# Design review: a helical minibinder against a DUF222 domain-containing protein

## The two sequences

The target is a DUF222 domain-containing protein from Nocardioidaceae, and the sequence shown may be one domain of it. The binder is an 89-residue minibinder.

Target sequence: MNLSATYGDRAALQREIRGPQWFASEETTGGRDEHTGLEVEVDATGWPVRVGALTAVAPELRDAAGLRGALERAIGGAVLGHLARNAERRRLSPAEIERGRELVEGRRRLVPPPYYRAAPLVAPDGPVQPRPAWRDDRLDRTVTGTSRDGELRIELGYVDGLRRLEADAQFLATAPADLLRHALNEAFTDAQEGGRR

Starting binder sequence: MSLKQSLKYMMKELQFIRERFLRNLDVDKFDKQIKEYEKEMKQVMEQVEKKHNLSKKNKKKLKKVVDKETEHGKKVLEELYKEKLKKRK

This is the structural model for those sequences.
Amino acid sequence: MNLSATYGDRAALQREIRGPQWFASEETTGGRDEHTGLEVEVDATGWPVRVGALTAVAPELRDAAGLRGALERAIGGAVLGHLARNAERRRLSPAEIERGRELVEGRRRLVPPPYYRAAPLVAPDGPVQPRPAWRDDRLDRTVTGTSRDGELRIELGYVDGLRRLEADAQFLATAPADLLRHALNEAFTDAQEGGRR
Amino acid sequence: MSLKQSLKYMMKELQFIRERFLRNLDVDKFDKQIKEYEKEMKQVMEQVEKKHNLSKKNKKKLKKVVDKETEHGKKVLEELYKEKLKKRK
């Protein structure tokens, strides 16, 4: 097994996990945080690619937690737009019918989804299901992107998207909109290049 | 938990719901099972909406995704219902 090739292809990993029909297009999609007006474009895997034009910096964007929240909302909206686009294009495949037939006929076992169903959608006081013993460690891998001058650093999960954001507090407090946008775009570009390696 | 992460979990849950209804497909209860399937799919959508306080625009997009997934799953269930019904004879 070539682990380097496996880790360098997050799009193939996403297609493997979600199936090829969920990612019928590799076009970017945009999303907007309605609270701050922050707009981002994401790729088919949900990783941020660029920030859209930004004319003013809402106060929430002036600290790392607020900026992270705004980015997460915008990324989520973009991912939702991508899913909606794919849903309109989706066709019933012979493979889906055969998988269903195997289930109906008892030739395929019903397998519950991984741990996250038990964790995020289970009632708050219910027991938390452990992760399956054969969890794919690629699901936990991350890559870091840093702006050229070090003002911003992000951590992207290969599957989960934005995991962490750190920023120089003085930069966030004072940066004009175009400098904030450029720093974010530099960090996104750096992370995207790291994800290819 | 981010909206992106919830959407990932949602898509997995929707697929599992479909597969559970396929595994338990009963030709004598099919009409009831389809209604239950639709209800479970809608309940997952509502959990995501509640958790993330979605905008009106994003609620529309989410509804489109879940409705299409439900429609797609119903086509699979119906096709295999017909196959199973035919084999009973």
């Amino acid at each position: 097994m070539n682990l380097s090739a496996t880790y360098g292809d997050r799009a193939a990993l996403q297609r493997e996990i979600r199936g090829p029909q969920w990612f019928a297009s590799e076009e970017t999609t945009g999303g907007r945080d309605e609270h701050t007006g922050l707009e981002v474009e994401v790729d088919a895997t949900g990783w941020p690619v660029r920030v859209g034009a930004l004319t003013a910096v809402a106060p929430e964007l002036r600290d790392a937690a607020g900026l992270r929240g705004a980015l997460e909302r915008a990324i989520g909206g973009a991912v939702l737009g991508h899913l909606a686009r794919n849903a309109e294009r989706r066709r019933l495949s012979p493979a889906e019918i055969e998988r269903g037939r195997e289930l109906v006929e008892g030739r395929r076992r019903l397998v519950p989804p991984p741990y996250y169903r038990a964790a995020p959608l289970v009632a708050p006081d219910g027991p938390v299901q452990p992760r399956p013993a054969w969890r794919d460690d690629r699901l936990d891998r991350t890559v870091t992107g840093t702006s050229r001058d070090g003002e911003l650093r992000i951590e992207l999960g290969y599957v989960d998207g934005l995991r962490r954001l750190e920023a120089d507090a003085q930069f966030l407090a004072t940066a004009p909109a175009d400098l904030l946008r450029h720093a974010l775009n530099e960090a996104f570009t750096d992370a995207q290049e790291g994800g290819r390696r | 938990m981010s909206l992106k992460q919830s959407l990932k979990y949602m898509m997995k849950e929707l697929q599992f719901i479909r597969e559970r209804f396929l595994r338990n497909l009963d030709v004598d209860k099919f009409d009831k099972q389809i209604k239950e399937y639709e209800k479970e799919m809608k309940q997952v959508m509502e959990q995501v909406e509640k958790k993330h306080n979605l905008s009106k625009k994003n609620k529309k997009k989410l509804k489109k995704v879940v409705d299409k997934e439900t429609e797609h799953g119903k086509k699979v269930l119906e096709e295999l219902y017909k196959e199973k019904l035919k084999k009973r004879k």

Both the structures and the verdicts on binding come from a prediction model; nothing here has been measured in a laboratory.

## The site

The binder uses two of its helices, the first and the third, with a few loop residues helping at the edges. The target surface has three kinds of ground.

The first is a nonpolar helical patch around the target's Gly76, Val79, Leu80, Leu83 and Ala84. Leu3, Leu7 and Met11 of the binder's first helix meet it, as do Leu62 and Val65 of the third. The second is a loop rich in proline, Leu110 to Pro114, where the binder's Phe16 sits, with the target's Tyr116 nearby in contact with the binder's Tyr9. The third is a charged stretch. There the binder's Arg18, Glu19, Glu69, Glu83 and Lys87 form salt bridges with the target's Glu96, Arg99, Arg90, Arg101 and Glu105 respectively.

At one edge, the binder's Lys4 and Lys8 lie near the target's Arg18 and Asp160. Each step below is compared with the parent sequence, meaning the best design so far.

## Step 1: Gln5Ile/Arg18Thr

Provided Gln5Ile/Arg18Thr is present, the binder's hold on the target is predicted to stay about the same. In the parent sequence, Gln5 makes only slight contact with the target's Asp160, while the binder's Arg18 forms a salt bridge with Glu96 but also sits near the like-charged Arg90. Ile5 rests against Asp160, and Thr18 has no steady partner. The salt bridge from the binder's Lys8 to Asp160 also disappears. Perhaps losing the attraction to Glu96 is balanced by losing the repulsion from Arg90, though a paired test cannot show this. Neither replacement is carried forward.

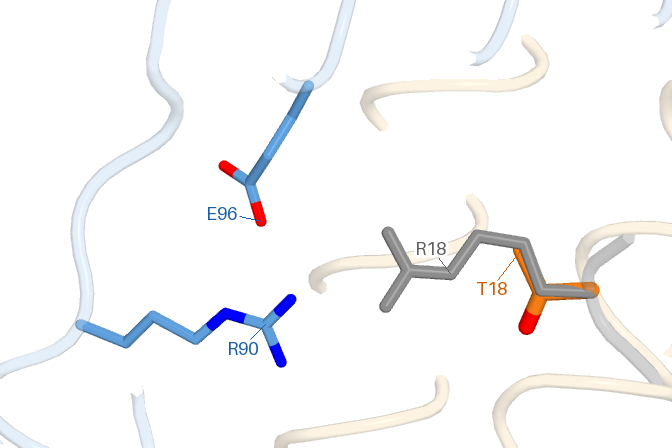
Arg18Thr on the binder, with the old side chain in gray, the new one in orange and the target's Arg90 and Glu96 in blue. Here and below, any dashes link polar atoms that lie close in one sampled model; a bond that most other predictions lack is treated as absent in the text.

## Step 2: Lys8Tyr

After Lys8Tyr, the binder is predicted to bind tighter, by a plain margin. Lys8 lies in the first helix, against the target's Arg18 and Val159, with a salt bridge to Asp160. Tyr8 gives up that salt bridge, keeps Arg18 and Val159, and adds Ile17 and Leu139. Nearby, Ser2 gains a hydrogen bond to the backbone of Asp160 and Lys4 gains one to the backbone of Gly46. The likely reason is that an aromatic ring suits the nonpolar side chains here better than a charged lysine does. Tyr8 is carried forward into a new parent sequence.

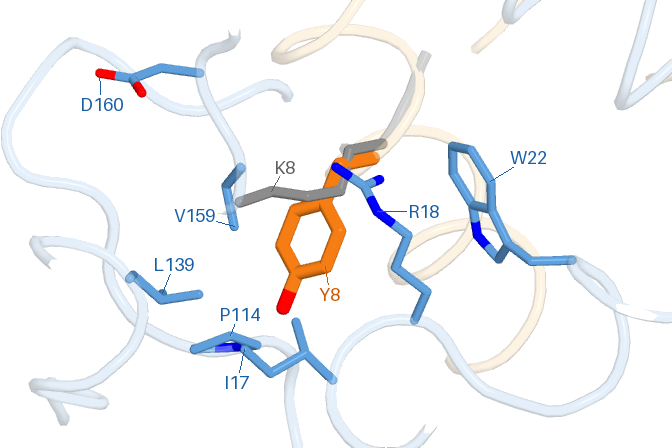
Lys8Tyr on the binder, shown with the target's Ile17, Arg18, Trp22, Pro114, Leu139, Val159 and Asp160.

## Step 3: Gln5Lys/Glu13Ile

Gln5Lys/Glu13Ile in the binder is expected to leave affinity for the target intact. In the new parent sequence, Gln5 touches the target's Tyr116 and Asp160; Lys5 keeps only Asp160. Glu13, further along the same helix, has a salt bridge with Arg131, which Ile13 replaces with contact against Leu121. A nonpolar contact may be making up for the lost charge pair, but the two replacements are not separated here. The parent sequence stands.

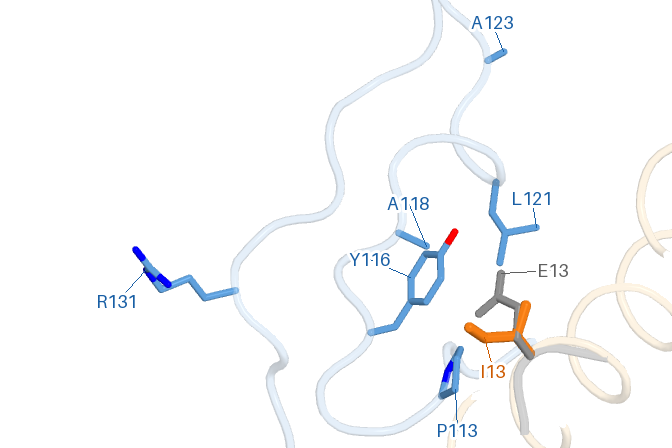
Glu13Ile on the binder, shown with the target's Pro113, Tyr116, Ala118, Leu121, Ala123 and Arg131.

## Step 4: Gln5Lys

What happens to predicted binding with Gln5Lys alone is that it stays put. This time Lys5 forms a salt bridge with the target's Asp160 and also touches Val159, while the contact with Tyr116 is lost. The new charge pair is sensible chemistry, yet it brings no predicted gain, possibly because the lost contact with Tyr116 offsets it. Gln5 remains in the parent sequence.

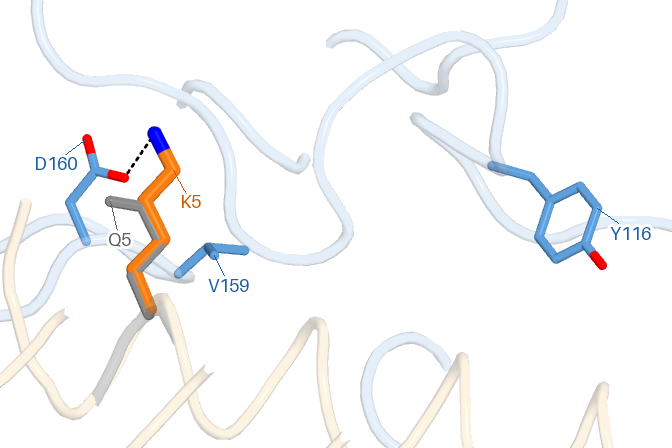
Gln5Lys on the binder, shown with the target's Tyr116, Val159 and Asp160.

## Step 5: Tyr9Phe

There is reason to expect that Tyr9Phe makes binding to the target neither stronger nor weaker. Tyr9 lies against the target's Tyr116, and Phe9 does the same. The two side chains differ only by a hydroxyl group, which has no listed hydrogen bond in this parent sequence, so its removal probably changes little. Tyr9 is kept.

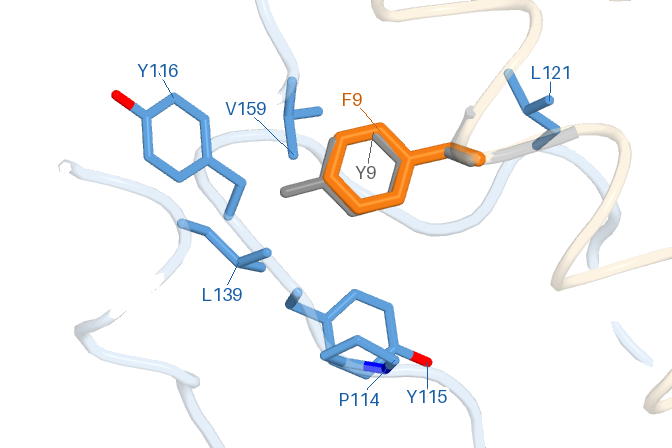
Tyr9Phe on the binder, shown with the target's Pro114, Tyr115, Tyr116, Leu121, Leu139 and Val159.

## Step 6: Ser55Ile

mutation: Ser55Ile | predicted binding call: weakened relative to the running best, by a large margin. Ser55 sits in a binder loop and makes only glancing contact with the target's Glu34. With Ile55, the model no longer settles on a trustworthy placement of the binder, so there are no new contacts to interpret. The loss of so slight a contact does not explain so large a drop, and the cause remains open. Ser55 is kept.

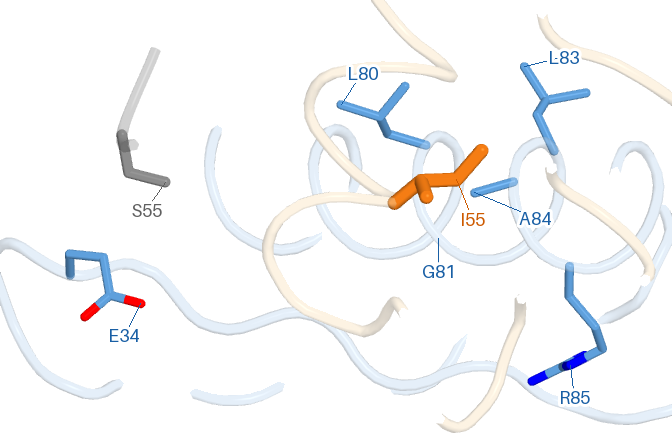
Ser55Ile laid onto the parent pose, shown with the target's Glu34, Leu80, Gly81, Leu83, Ala84 and Arg85.

## Step 7: Leu3Phe/Arg18Trp

Provided Leu3Phe/Arg18Trp is present, the binder's hold on the target is predicted to be unchanged. Leu3, near the start of the first helix, touches the target's Gly76, and Phe3 reaches Leu80 as well. The binder's Arg18 loses its salt bridge with Glu96, since Trp18 only grazes Glu96 and Arg99. The larger nonpolar contact at position 3 may compensate for the lost charge pair, but the pairing leaves that unproven. Both original residues stay.

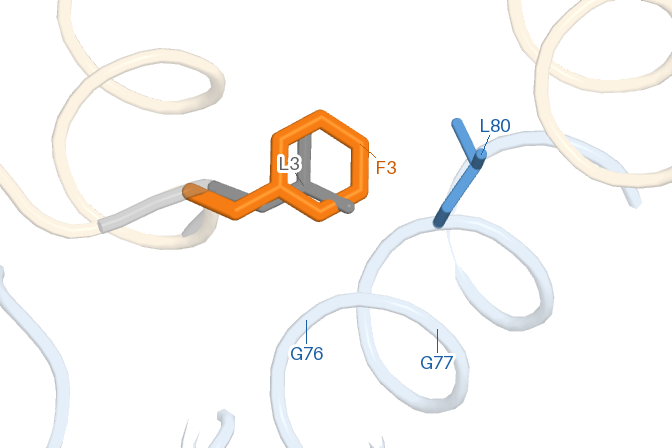
Leu3Phe on the binder, shown with the target's Gly76, Gly77 and Leu80.

## Step 8: Lys4Ala/Phe16Tyr

After Lys4Ala/Phe16Tyr, the predicted result is that the binder binds tighter, again by a plain margin. Lys4 lies near the like-charged Arg18 of the target, bonds to the backbone of Gly46, and touches Gly46, Val79 and Gly161. Ala4 gives up the hydrogen bond and keeps only light contacts, among them Gly76, Val79 and Asp160. Tyr16 holds the same proline-rich ground as Phe16, from Leu110 to Pro113, and adds Arg131. Relief from the charge repulsion and the added contact with Arg131 are both plausible contributors, and nothing here divides the credit. Ala4 and Tyr16 join Tyr8 in the new parent sequence.

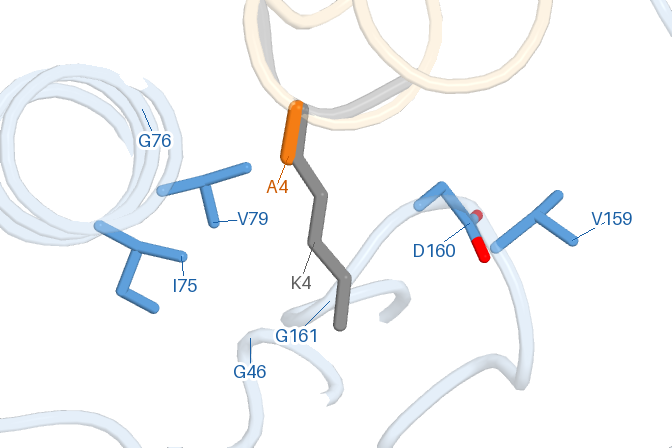
Lys4Ala on the binder, shown with the target's Gly46, Ile75, Gly76, Val79, Val159, Asp160 and Gly161.

## Step 9: Lys51Met/Lys68His

Lys51Met/Lys68His in the binder is expected to leave affinity for the target intact. Lys51, in the second helix, only brushes the target's Leu121, whereas Met51 lies firmly against it. Lys68, in the third helix, touches Ala87, and His68 does too. Tyr9 also picks up Pro120 and Leu121. These extra nonpolar contacts bring no predicted benefit, and the contacts do not say why. Both lysines stay.

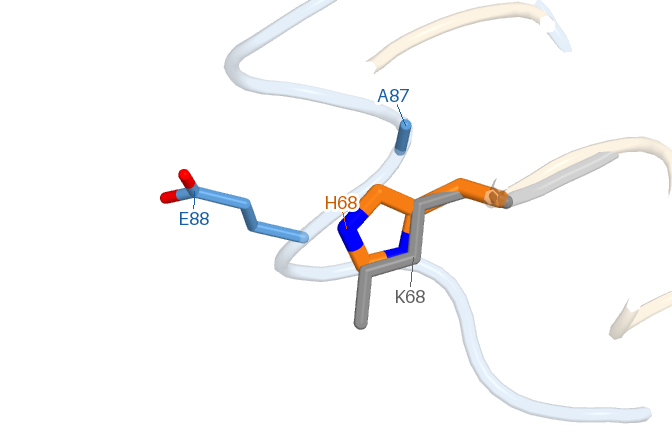
Lys68His on the binder, shown with the target's Ala87 and Glu88.

## Step 10: Leu7Arg

What happens to predicted binding with Leu7Arg is that it goes down, by a plain margin. Leu7 sits in the first helix against the target's Val79 and Leu80. Arg7 touches Val79 and Leu83 and bonds to the backbone of Val159, but it also comes close to the target's Arg18. Neighboring contacts shift too, with Tyr8 losing Arg18. The likely problem is a positive charge placed on nonpolar ground and beside another positive charge. Leu7 is kept.

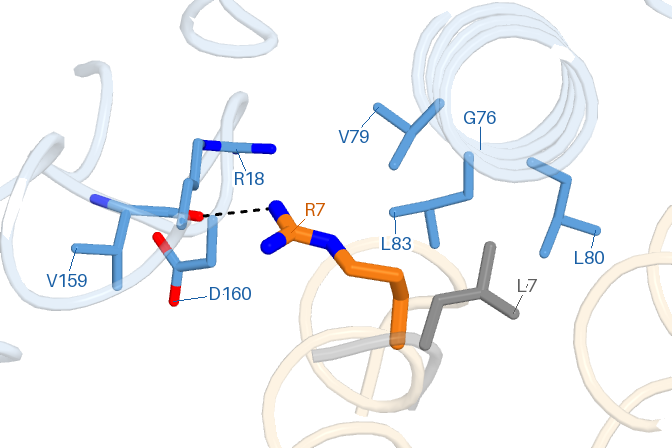
Leu7Arg on the binder, shown with the target's Arg18, Gly76, Val79, Leu80, Leu83, Val159 and Asp160.

## Step 11: Tyr16Gln/His72Phe

There is reason to expect that Tyr16Gln/His72Phe makes binding to the target neither stronger nor weaker. Tyr16 spans Leu110 to Pro113 and reaches Arg131; Gln16 keeps Pro113 and bonds to the backbone of Val111. His72, in the third helix, hydrogen-bonds to Glu96 and touches Arg90, Arg91 and Leu92. Phe72 loses that bond and Arg91 but keeps the rest. The binder's Arg18 also loses its salt bridge with Glu96. On contacts alone a drop would seem likely, so the level result is not explained. The parent sequence stands.

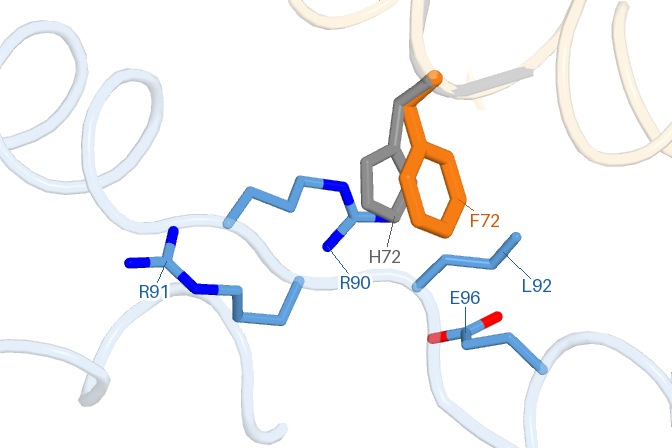
His72Phe on the binder, shown with the target's Arg90, Arg91, Leu92 and Glu96.

## Step 12: Glu19Tyr/Leu22Phe

mutation: Glu19Tyr/Leu22Phe | predicted binding call: unchanged relative to the running best. Glu19 has a salt bridge with the target's Arg99 and touches Leu103. Tyr19 exchanges the salt bridge for a hydrogen bond to Arg99 and keeps Leu103. Leu22 touches Gly100, Leu103 and Val104, and Phe22 keeps the first two. Since most of the same partners are still met, a level result is reasonable. Glu19 and Leu22 stay.

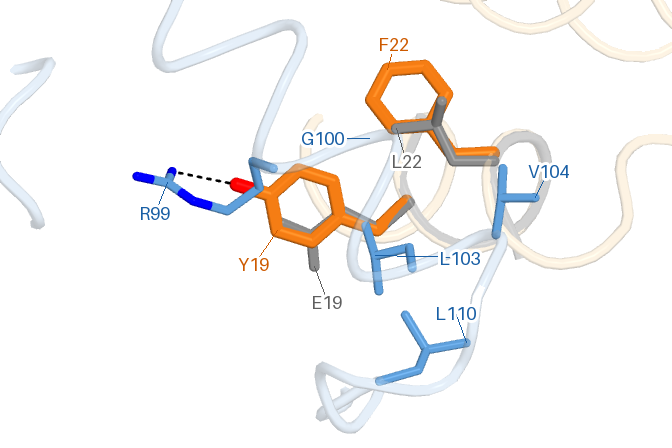
Glu19Tyr and Leu22Phe on the binder, shown with the target's Arg99, Gly100, Leu103, Val104 and Leu110.

## Step 13: Glu83Asp

Provided Glu83Asp is present, the binder's hold on the target is again predicted to stay level. Glu83, in the third helix, forms a salt bridge with the target's Arg101, and the shorter Asp83 forms it too. His72 loses its contacts with Glu96, without a visible penalty. Keeping the negative charge is probably what matters most in this exchange. Glu83 is kept.

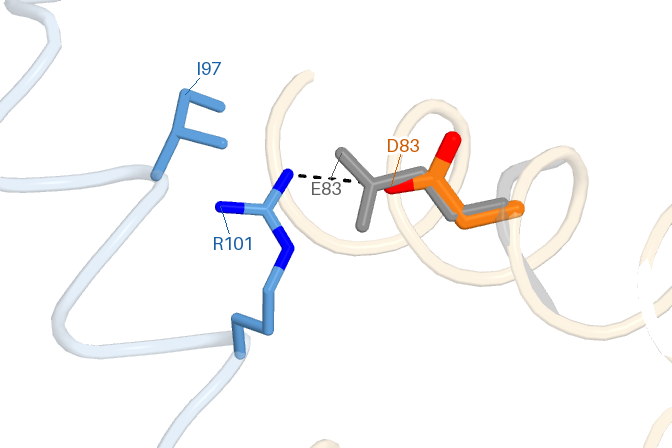
Glu83Asp on the binder, shown with the target's Ile97 and Arg101.

## Step 14: Leu7Phe

After Leu7Phe, the binder is predicted to bind as before. Phe7 keeps the target's Val79 and Leu80 and adds Gly76, while Lys61 loses Ala84 and His72 loses Arg91. Phenylalanine is nonpolar like leucine, which probably explains why this position accepts it. Leu7 remains in the parent sequence.

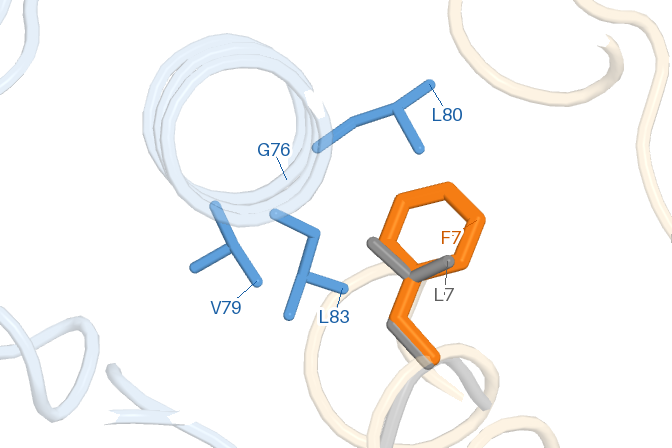
Leu7Phe on the binder, shown with the target's Gly76, Val79, Leu80 and Leu83.

## Step 15: Val76Ala/Leu80Gln

Val76Ala/Leu80Gln in the binder is expected to leave affinity for the target intact. Val76, in the third helix, touches the target's Ile97; the smaller Ala76 only skims Leu92. The binder's Leu80 touches Gly100, Arg101 and Val104, and Gln80 keeps all three while bonding to the backbone of Ile97. That new bond may offset the contact lost at position 76, though the pair is not separated. Neither replacement is carried forward.

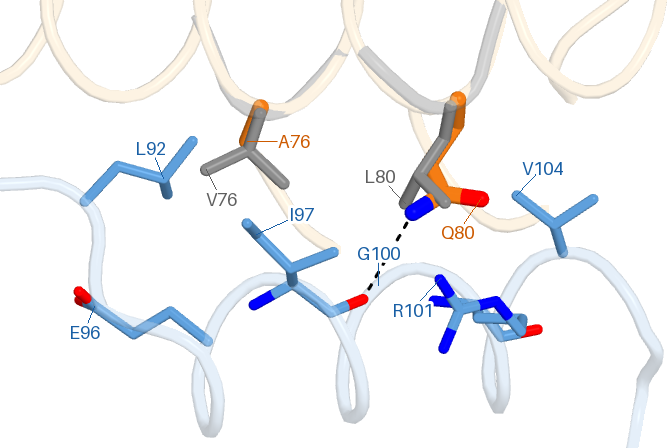
Val76Ala and Leu80Gln on the binder, shown with the target's Leu92, Glu96, Ile97, Gly100, Arg101 and Val104.

## The final sequence

The best design is the parent sequence left by Lys4Ala/Phe16Tyr, which also carries Lys8Tyr. It is predicted to bind far better than the starting design.

Final binder sequence: MSLAQSLYYMMKELQYIRERFLRNLDVDKFDKQIKEYEKEMKQVMEQVEKKHNLSKKNKKKLKKVVDKETEHGKKVLEELYKEKLKKRK

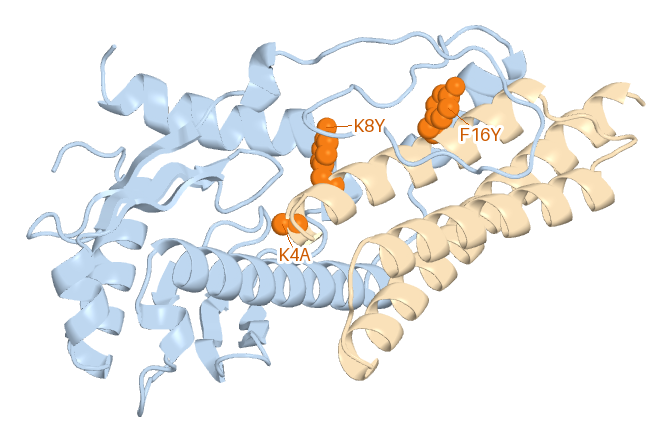
The whole final complex, with the target in pale blue, the binder in pale orange and the side chains that differ from the start as orange spheres.

## What this target wants from a binder

The predictions favor a nonpolar first helix over the target's Val79 and Leu80. Position 7 is the clearest case: leucine and phenylalanine rank alike, while arginine ranks worse. Position 8 favors tyrosine over lysine, beside the target's Ile17, Leu139 and Val159.

Alanine at position 4 and tyrosine at position 16 are favored as a pair, with their separate shares unknown. Tyr16 should not be treated as essential, because glutamine there, tested alongside Phe72, ranks level.

Along the charged stretch, the sensible default is a negative side chain facing the target's Arg99 and Arg101. Position 83 accepts either acid. Position 19 also accepts tyrosine, at least alongside Phe22. The binder's Arg18 looks replaceable, since threonine and tryptophan each rank level there, though always with a second replacement present. Position 5 is tolerant, and adding a charge there earns nothing in the predictions.

Two things are best avoided: positive charge near the target's Arg18, most clearly at position 7, and isoleucine at loop position 55, where the predicted loss is large and unexplained. More contact is also no guarantee of a better prediction, as the steps with Met51 and Phe7 both show.